Engineer: The target is the bacterial transcription antitermination factor NusB: MMKKSPSSKARRSAARLMAVQAVYQMFMNGHDSKSIVEEYLQHRSGMDVEGEEMIKPDPDLFQTLTNGVAQHRAELEKIIKAARAGREDEQKAKTELLLGAVLFCGAYELKFHQDIDFPIIISDYLEVSKAFYDGKEPALVNAVLDKVRQAVRA

The starting minibinder is: DRRRRRRRRRIRRERRRLKAMINFFKDSIKYDMRALRRLERELDSGDGGEEIEKKIDRVLDALEADIDQLTDAERELRELNREERR

Here is the predicted structure of the unmutated complex.
Amino acid sequence: MMKKSPSSKARRSAARLMAVQAVYQMFMNGHDSKSIVEEYLQHRSGMDVEGEEMIKPDPDLFQTLTNGVAQHRAELEKIIKAARAGREDEQKAKTELLLGAVLFCGAYELKFHQDIDFPIIISDYLEVSKAFYDGKEPALVNAVLDKVRQAVRA
Amino acid sequence: DRRRRRRRRRIRRERRRLKAMINFFKDSIKYDMRALRRLERELDSGDGGEEIEKKIDRVLDALEADIDQLTDAERELRELNREERR
Repeated sequence: MMKKSPSSKARRSAARLMAVQAVYQMFMNGHDSKSIVEEYLQHRSGMDVEGEEMIKPDPDLFQTLTNGVAQHRAELEKIIKAARAGREDEQKAKTELLLGAVLFCGAYELKFHQDIDFPIIISDYLEVSKAFYDGKEPALVNAVLDKVRQAVRA
Repeated sequence: DRRRRRRRRRIRRERRRLKAMINFFKDSIKYDMRALRRLERELDSGDGGEEIEKKIDRVLDALEADIDQLTDAERELRELNREERR
């Protein structure tokens, strides 16, 4: 069976997932985003799961997201905190940084990728969260990112 | 019957989620181990001792958290496999 080239959409979705993982790593260990991006591009392109070929992430989007979150971390944190206000979060120390990575990447795109329709952005980060969470977290991601959208897109 | 199909769909969905979690934390652990080796080489060369030791401590904390998450996901997958056989 011949391998088909993945769509541009599929490569962008894979880049968003990879960026979430890179941002999570940055939050966990405090390393600079440039070092993490270099490590990921050298060692993780075309990740192999159980002998199956993986969709190669769009490298430009992956770099833009990871470096952009790092560059704007303080601003994005303020936006996310405001969007989460009034929500009592179920914080688990072990998983909060992953949830944060999803929110930071989503908020970055909502603010800085205004040429992309916001339902596309929110849907992709909702799907990322659903890959990892079976509780309240996907609903939280959806609600918070919609509030971020309201704040950063008129 | 309908119950059996719903149960099989739930189990397949949960297996996919758990495998995604396992892969995510395995990859994070690989990064942690490479980062730790780099930092230990820097410490041995005598560059910036206290600052490097703080970075090592953060990577060790990250590694512990990643291993805990991986262990939990692997346990859940084993339990799901047992449920499927019932």

Analyst: All structures here are computed, so every effect on binding is a prediction, not a measurement.

Engineer: In S28V/A35L/N81D, binder S28 starts out hydrogen-bonded to target Q25, A35 grazes target H31, and N81 has no steady partner. Is predicted binding stronger or weaker?

Analyst: Stronger in the model, making this mutant the current lead. V28 packs against target Q21 and Y24, and L35 against target H31. Added nonpolar contact probably helps, though no mutation is isolated.

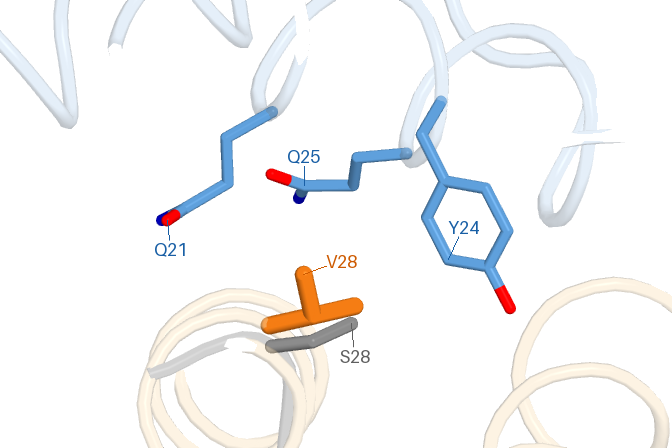
Close-up of S28V with target Q21, Y24 and Q25, showing the old side chain in gray, the new in orange and target residues in blue. Dashes in these pictures mark polar contacts in a single prediction; only those that persist from model to model count as bonds in the text.

Engineer: Does F25Y/V28H/R58E help or harm? Binder F25 and V28 touch target Y24, and R58 touches target N29.

Analyst: It harms predicted binding greatly, leaving no reliable pose. Added polarity beside target Y24 or the charge reversal could be responsible.

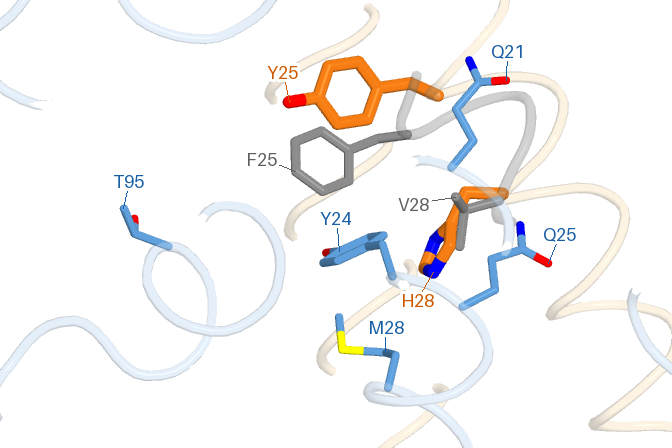
V28H and F25Y near target Q21, Y24 and Q25.

Engineer: Would M21S/Y31N/R38L/A65S be expected to raise or lower binding? Binder M21 touches target F132, Y31 lies against target E39, Y40 and H43, R38 pairs with target E39, and A65 grazes target M28.

Analyst: It is predicted to lower it sharply. N31 hydrogen-bonds to target Q25, but the ring's packing and the salt bridge disappear, and S21 hardly reaches target F132. Smaller side chains probably leave this surface uncovered.

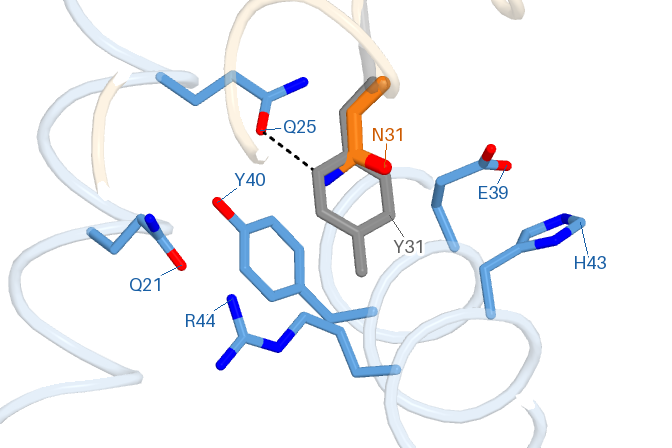
Y31N with target Q25, E39, Y40 and H43.

Engineer: Binder E14 sits near like-charged target D134, F25 touches target Y24, L35 touches target H31, and L39 grazes it. Is E14Q/F25Y/L35E/L39S predicted to be stronger or weaker?

Analyst: Much weaker, as modelled, although Q14 hydrogen-bonds to target D134 and Y25 and E35 keep their partners. Contacts explain little here; lost hydrophobic character may matter.

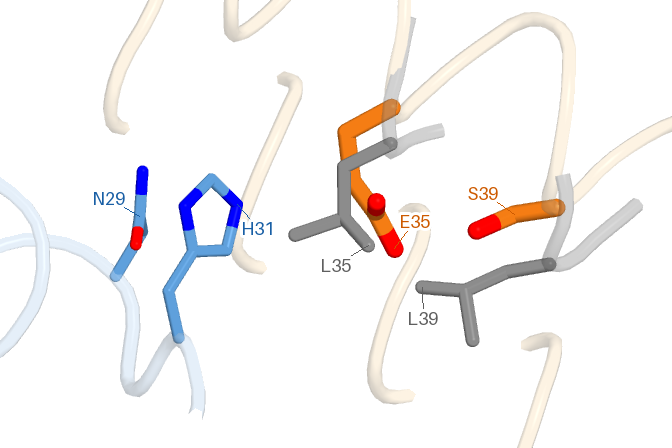
L35E and L39S beside target N29 and H31.

Engineer: Does R17M/D32Y/K55L/D66Y help or harm? Binder R17 forms a salt bridge with target D134, D32 hydrogen-bonds to target Q25 and N29, K55 touches target H31, and D66 hydrogen-bonds to target Y24.

Analyst: It is predicted to harm severely, with no trustworthy pose. Removing several polar partnerships at once is a plausible cause.

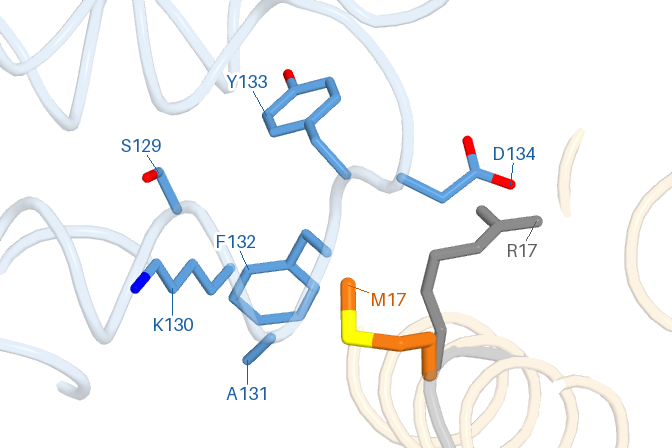
R17M, laid onto the earlier design's pose, near target F132, Y133 and D134.

Engineer: Would A20F/F24W/A65V/Q69I be expected to raise or lower binding? Binder A20 touches target F132, and F24 touches target Q21, Y24, L98 and F132. A65 skims target M28, and Q69 target K94 and T95.

Analyst: Raise it, by prediction, and this becomes the current lead. F20 extends to target L17 and A131, while W24 adds target V20 and a backbone hydrogen bond with target Q21. V65 and I69 turn glancing contacts into packing. Together they probably fill hydrophobic space better.

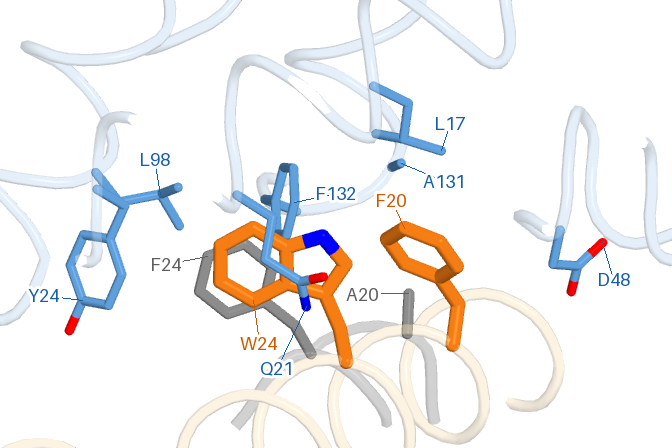
F24W and A20F among target L17, Q21, Y24, L98 and F132.

Engineer: Is M21Q/W24F/V65T modelled as stronger or weaker? Binder M21 rests on target F132, W24 in that hydrophobic patch, and V65 on target M28.

Analyst: Neither; predicted binding is about equal, so the lead stays. F24 loses target V20 and Y24, Q21 hydrogen-bonds to target F132's backbone, and T65 keeps its packing. Either ring seems acceptable, unless the changes offset each other.

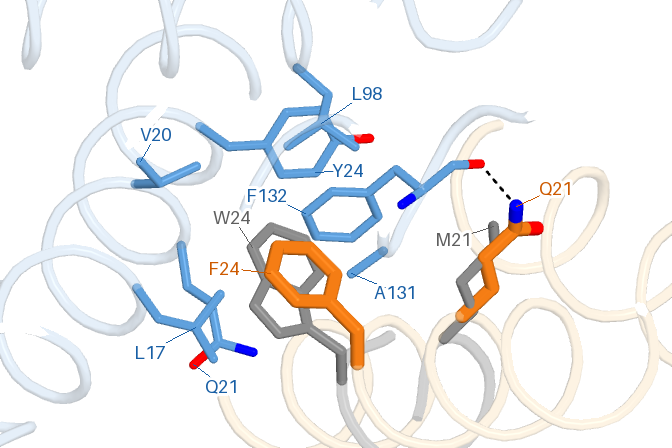
W24F and M21Q with target V20, Y24, L98 and F132.

Engineer: Does R38S/D68Y help or harm? Binder R38 now only brushes target H31, and D68 forms a salt bridge with target K94.

Analyst: Neither, really, by prediction, and it isn't kept. S38 has no steady contact, while Y68 still packs on target K94, suggesting that salt bridge is dispensable.

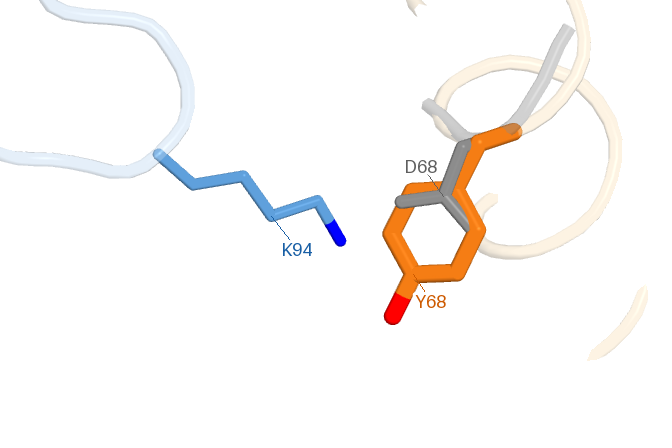
D68Y beside target K94.

Engineer: Would R16Y/R58I be expected to raise or lower binding? Binder R16 grazes target E50. R58 hydrogen-bonds to the backbone of target F27 and M28 and touches target N29 and G30.

Analyst: Lower it greatly, as modelled. Y16 meets target V49, but I58 keeps only target N29. Isoleucine's side chain cannot donate hydrogen bonds, which may explain part of the drop.

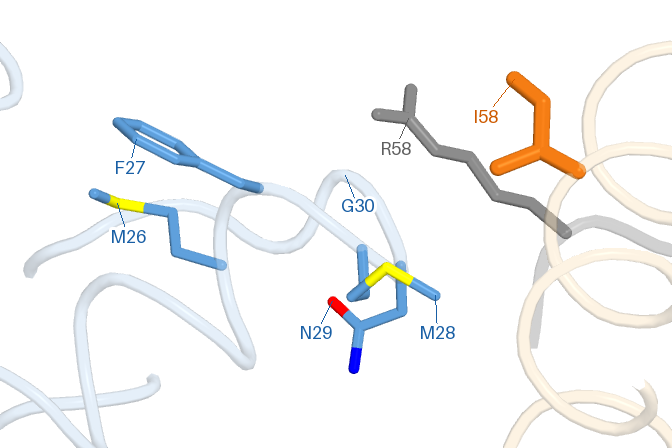
R58I with target F27, M28, N29 and G30.

Engineer: Is W24M/R58S/D68N predicted to be stronger or weaker? Binder W24 fills the hydrophobic patch, R58 holds the target backbone, and D68 pairs with target K94.

Analyst: Weaker, the prediction says. M24 retains only target Q21 and F132, S58 only target N29, and N68 nothing steady. A flexible methionine probably covers the patch less well than a ring, though the losses cannot be separated.

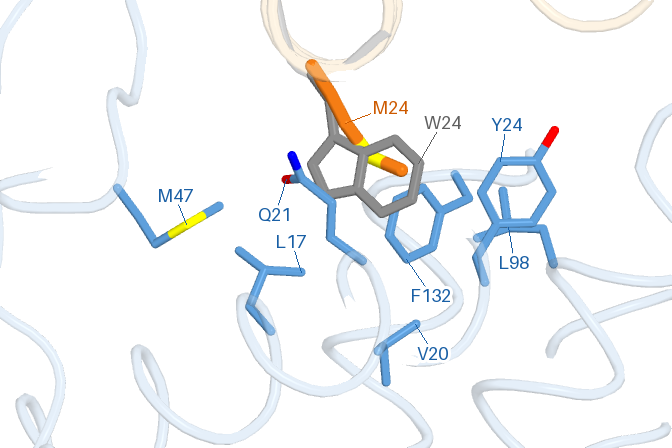
W24M among target V20, Q21, Y24, L98 and F132.

Engineer: Does E14S/R16W/R17K help or harm? Binder E14 neighbors target D134, and R16 skims target E50. R17 touches target A131, pairs with target D134 and hydrogen-bonds to target F132's backbone.

Analyst: It harms predicted binding badly. S14 has no steady partner, and W16 meets target V49. K17 keeps the salt bridge but loses its packing and bonds to target K130's backbone instead, so charge alone may not suffice.

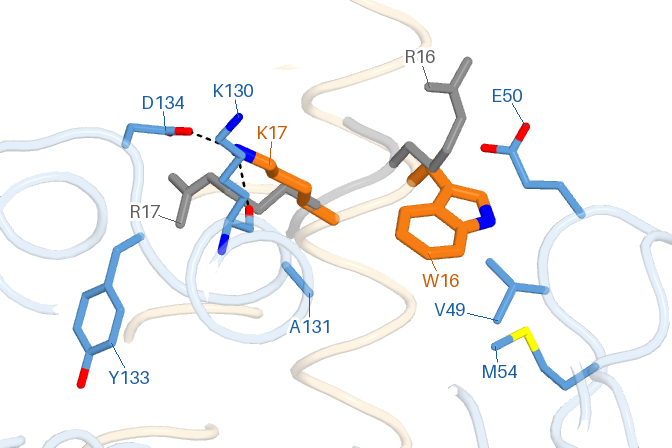
R17K and R16W near target V49, K130 and D134.

Engineer: Would R17E/R34Q/R38Y be expected to raise or lower binding? Binder R17 pairs with target D134, R34 pairs with target E39 and touches target H43, and R38 brushes target H31.

Analyst: It is predicted to lower it drastically; no convincing pose emerges. Both salt bridges lose their positive partner, and E17 would presumably repel target D134.

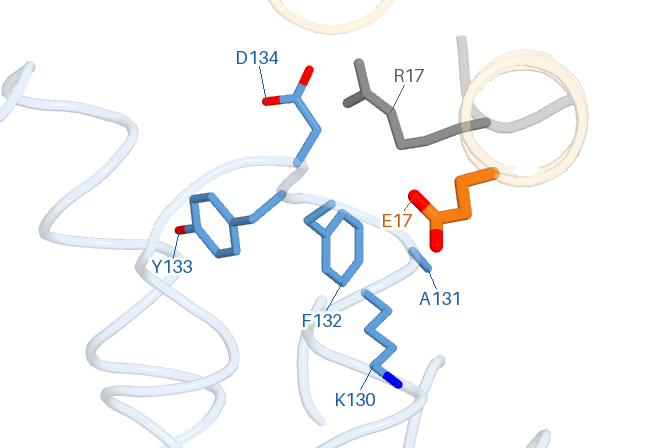
R17E near target F132 and D134.

Engineer: Is E14D/R34Q/R58E/D66E predicted to be stronger or weaker? Binder E14 neighbors target D134, R34 pairs with target E39, R58 holds the target backbone, and D66 hydrogen-bonds to target Y24.

Analyst: Far weaker in the model. D14 still faces a like charge, Q34 loses its contacts, E58 scarcely reaches the target, and E66 packs without the hydrogen bond. Those lost polar links probably add up.

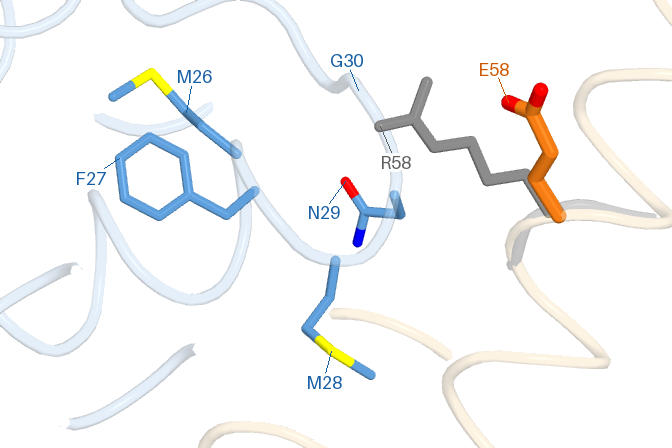
R58E beside target F27, M28 and N29.

Engineer: Does E14F/R17H/A62F/D66Y help or harm? Binder E14 and R17 sit by target D134, A62 touches target M28, and D66 bonds to target Y24.

Analyst: Heavy harm is predicted, with no dependable pose. Histidine lacks arginine's reach and reliable charge, and the other rings may crowd the interface.

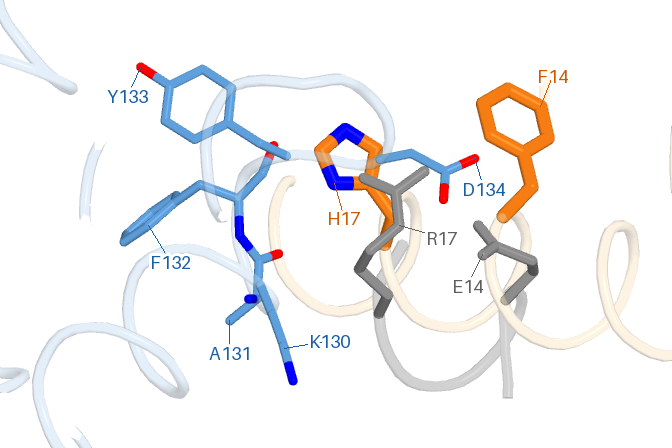
R17H and E14F near target F132, Y133 and D134.

Engineer: Would D27E/D66N be expected to raise or lower binding? Binder D27 has a backbone hydrogen bond with target R44, and D66 packs against and bonds to target Y24.

Analyst: Raise it, as modelled, giving a new lead. N66 keeps both interactions, while E27 merely grazes target Q21. Binder Y31 regains target H31 and Y40, and R38 its salt bridge with target E39. Shedding charge beside target Y24 may help, but the cause is uncertain.

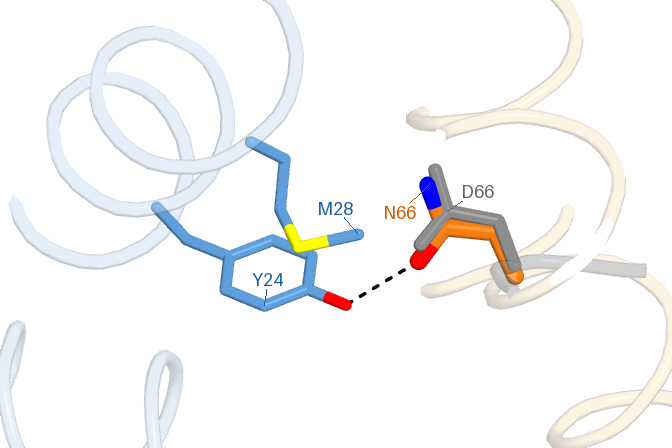
D66N with target Y24 and M28.

Engineer: Is R17M/Y31W/D68W modelled as stronger or weaker? Binder R17 and D68 pair with target D134 and K94. Y31 touches target Q25, I36, E39 and Y40 and hydrogen-bonds to target H31.

Analyst: Much weaker, as computed. M17 and W68 pack without salt bridges, W31 keeps only target Q25, and binder R58 loses its backbone bonds. Tryptophan may be too bulky for the tyrosine's site.

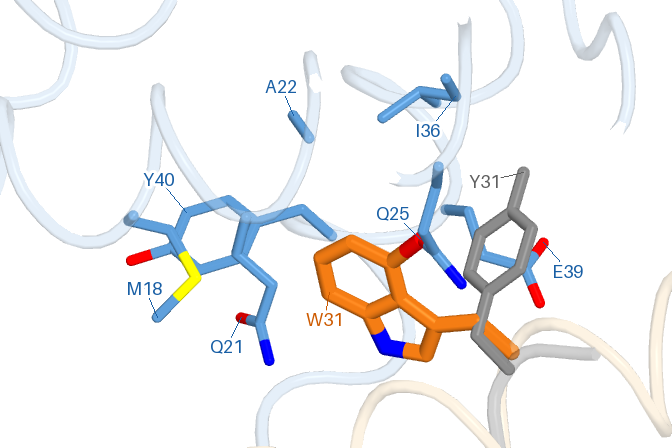
Y31W among target Q25, I36, E39 and Y40.

Engineer: Does F20M/E27T/Y31T/V65K help or harm? Binder F20 touches target L17, A131 and F132, E27 grazes target Q21, Y31 has the contacts just named, and V65 touches target M28.

Analyst: It harms, by prediction. M20 trades target L17 and F132 for M47, and T31 loses target I36 and H31. T27 packs on target Q21 and S45, and K65 still meets target M28. Losing two rings probably outweighs the new contacts.

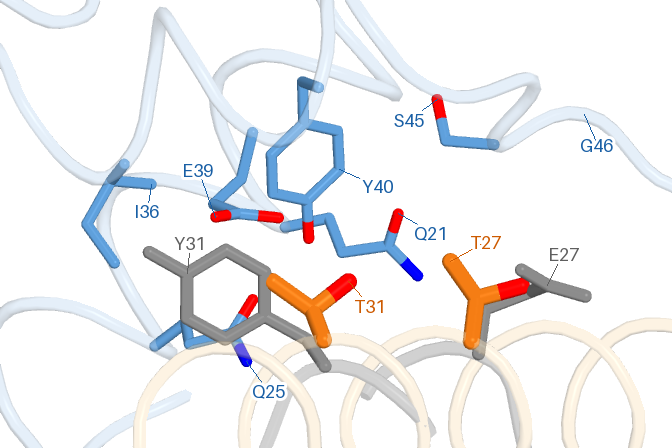
Y31T and E27T near target Q21, I36, Y40 and S45.

Engineer: Which design is best overall?

Analyst: The one combining S28V/A35L/N81D, A20F/F24W/A65V/Q69I and D27E/D66N, with a confident pose and predicted binding far better than the start: DRRRRRRRRRIRRERRRLKFMINWFKEVIKYDMRLLRRLERELDSGDGGEEIEKKIDRVLDALEVNIDILTDAERELRELDREERR

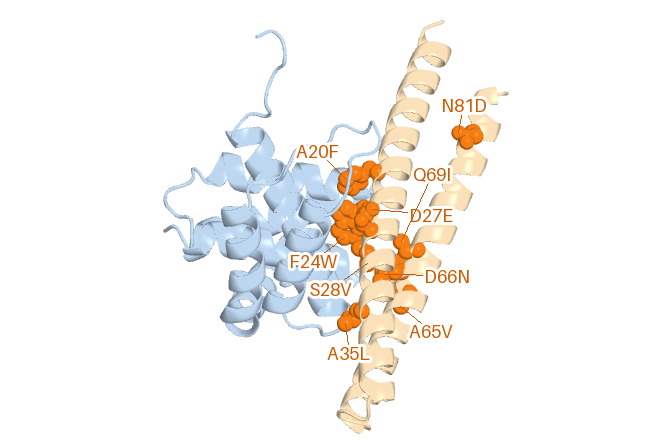
The final complex, with the target pale blue, the binder pale orange and side chains that differ from the start as orange spheres.

Engineer: What does this target want from a binder?

Analyst: The predictions favor rings at binder positions 20 and 24 over the target patch around L17, L98 and F132, with nonpolar residues at binder 25, 28, 35, 65 and 69. They favor tyrosine at 31, and arginines at 17, 34 and 58 for target D134, E39 and the F27–M28 backbone. Binder D32 and N66 supply hydrogen bonds to target Q25, N29 and Y24. Positions 38 and 68 look more forgiving.

They disfavor replacing those arginines, especially with acids, exchanging the rings for smaller nonaromatic side chains, or putting bulky rings at 16 or 66. Since mutations came in groups, each preference remains an inference.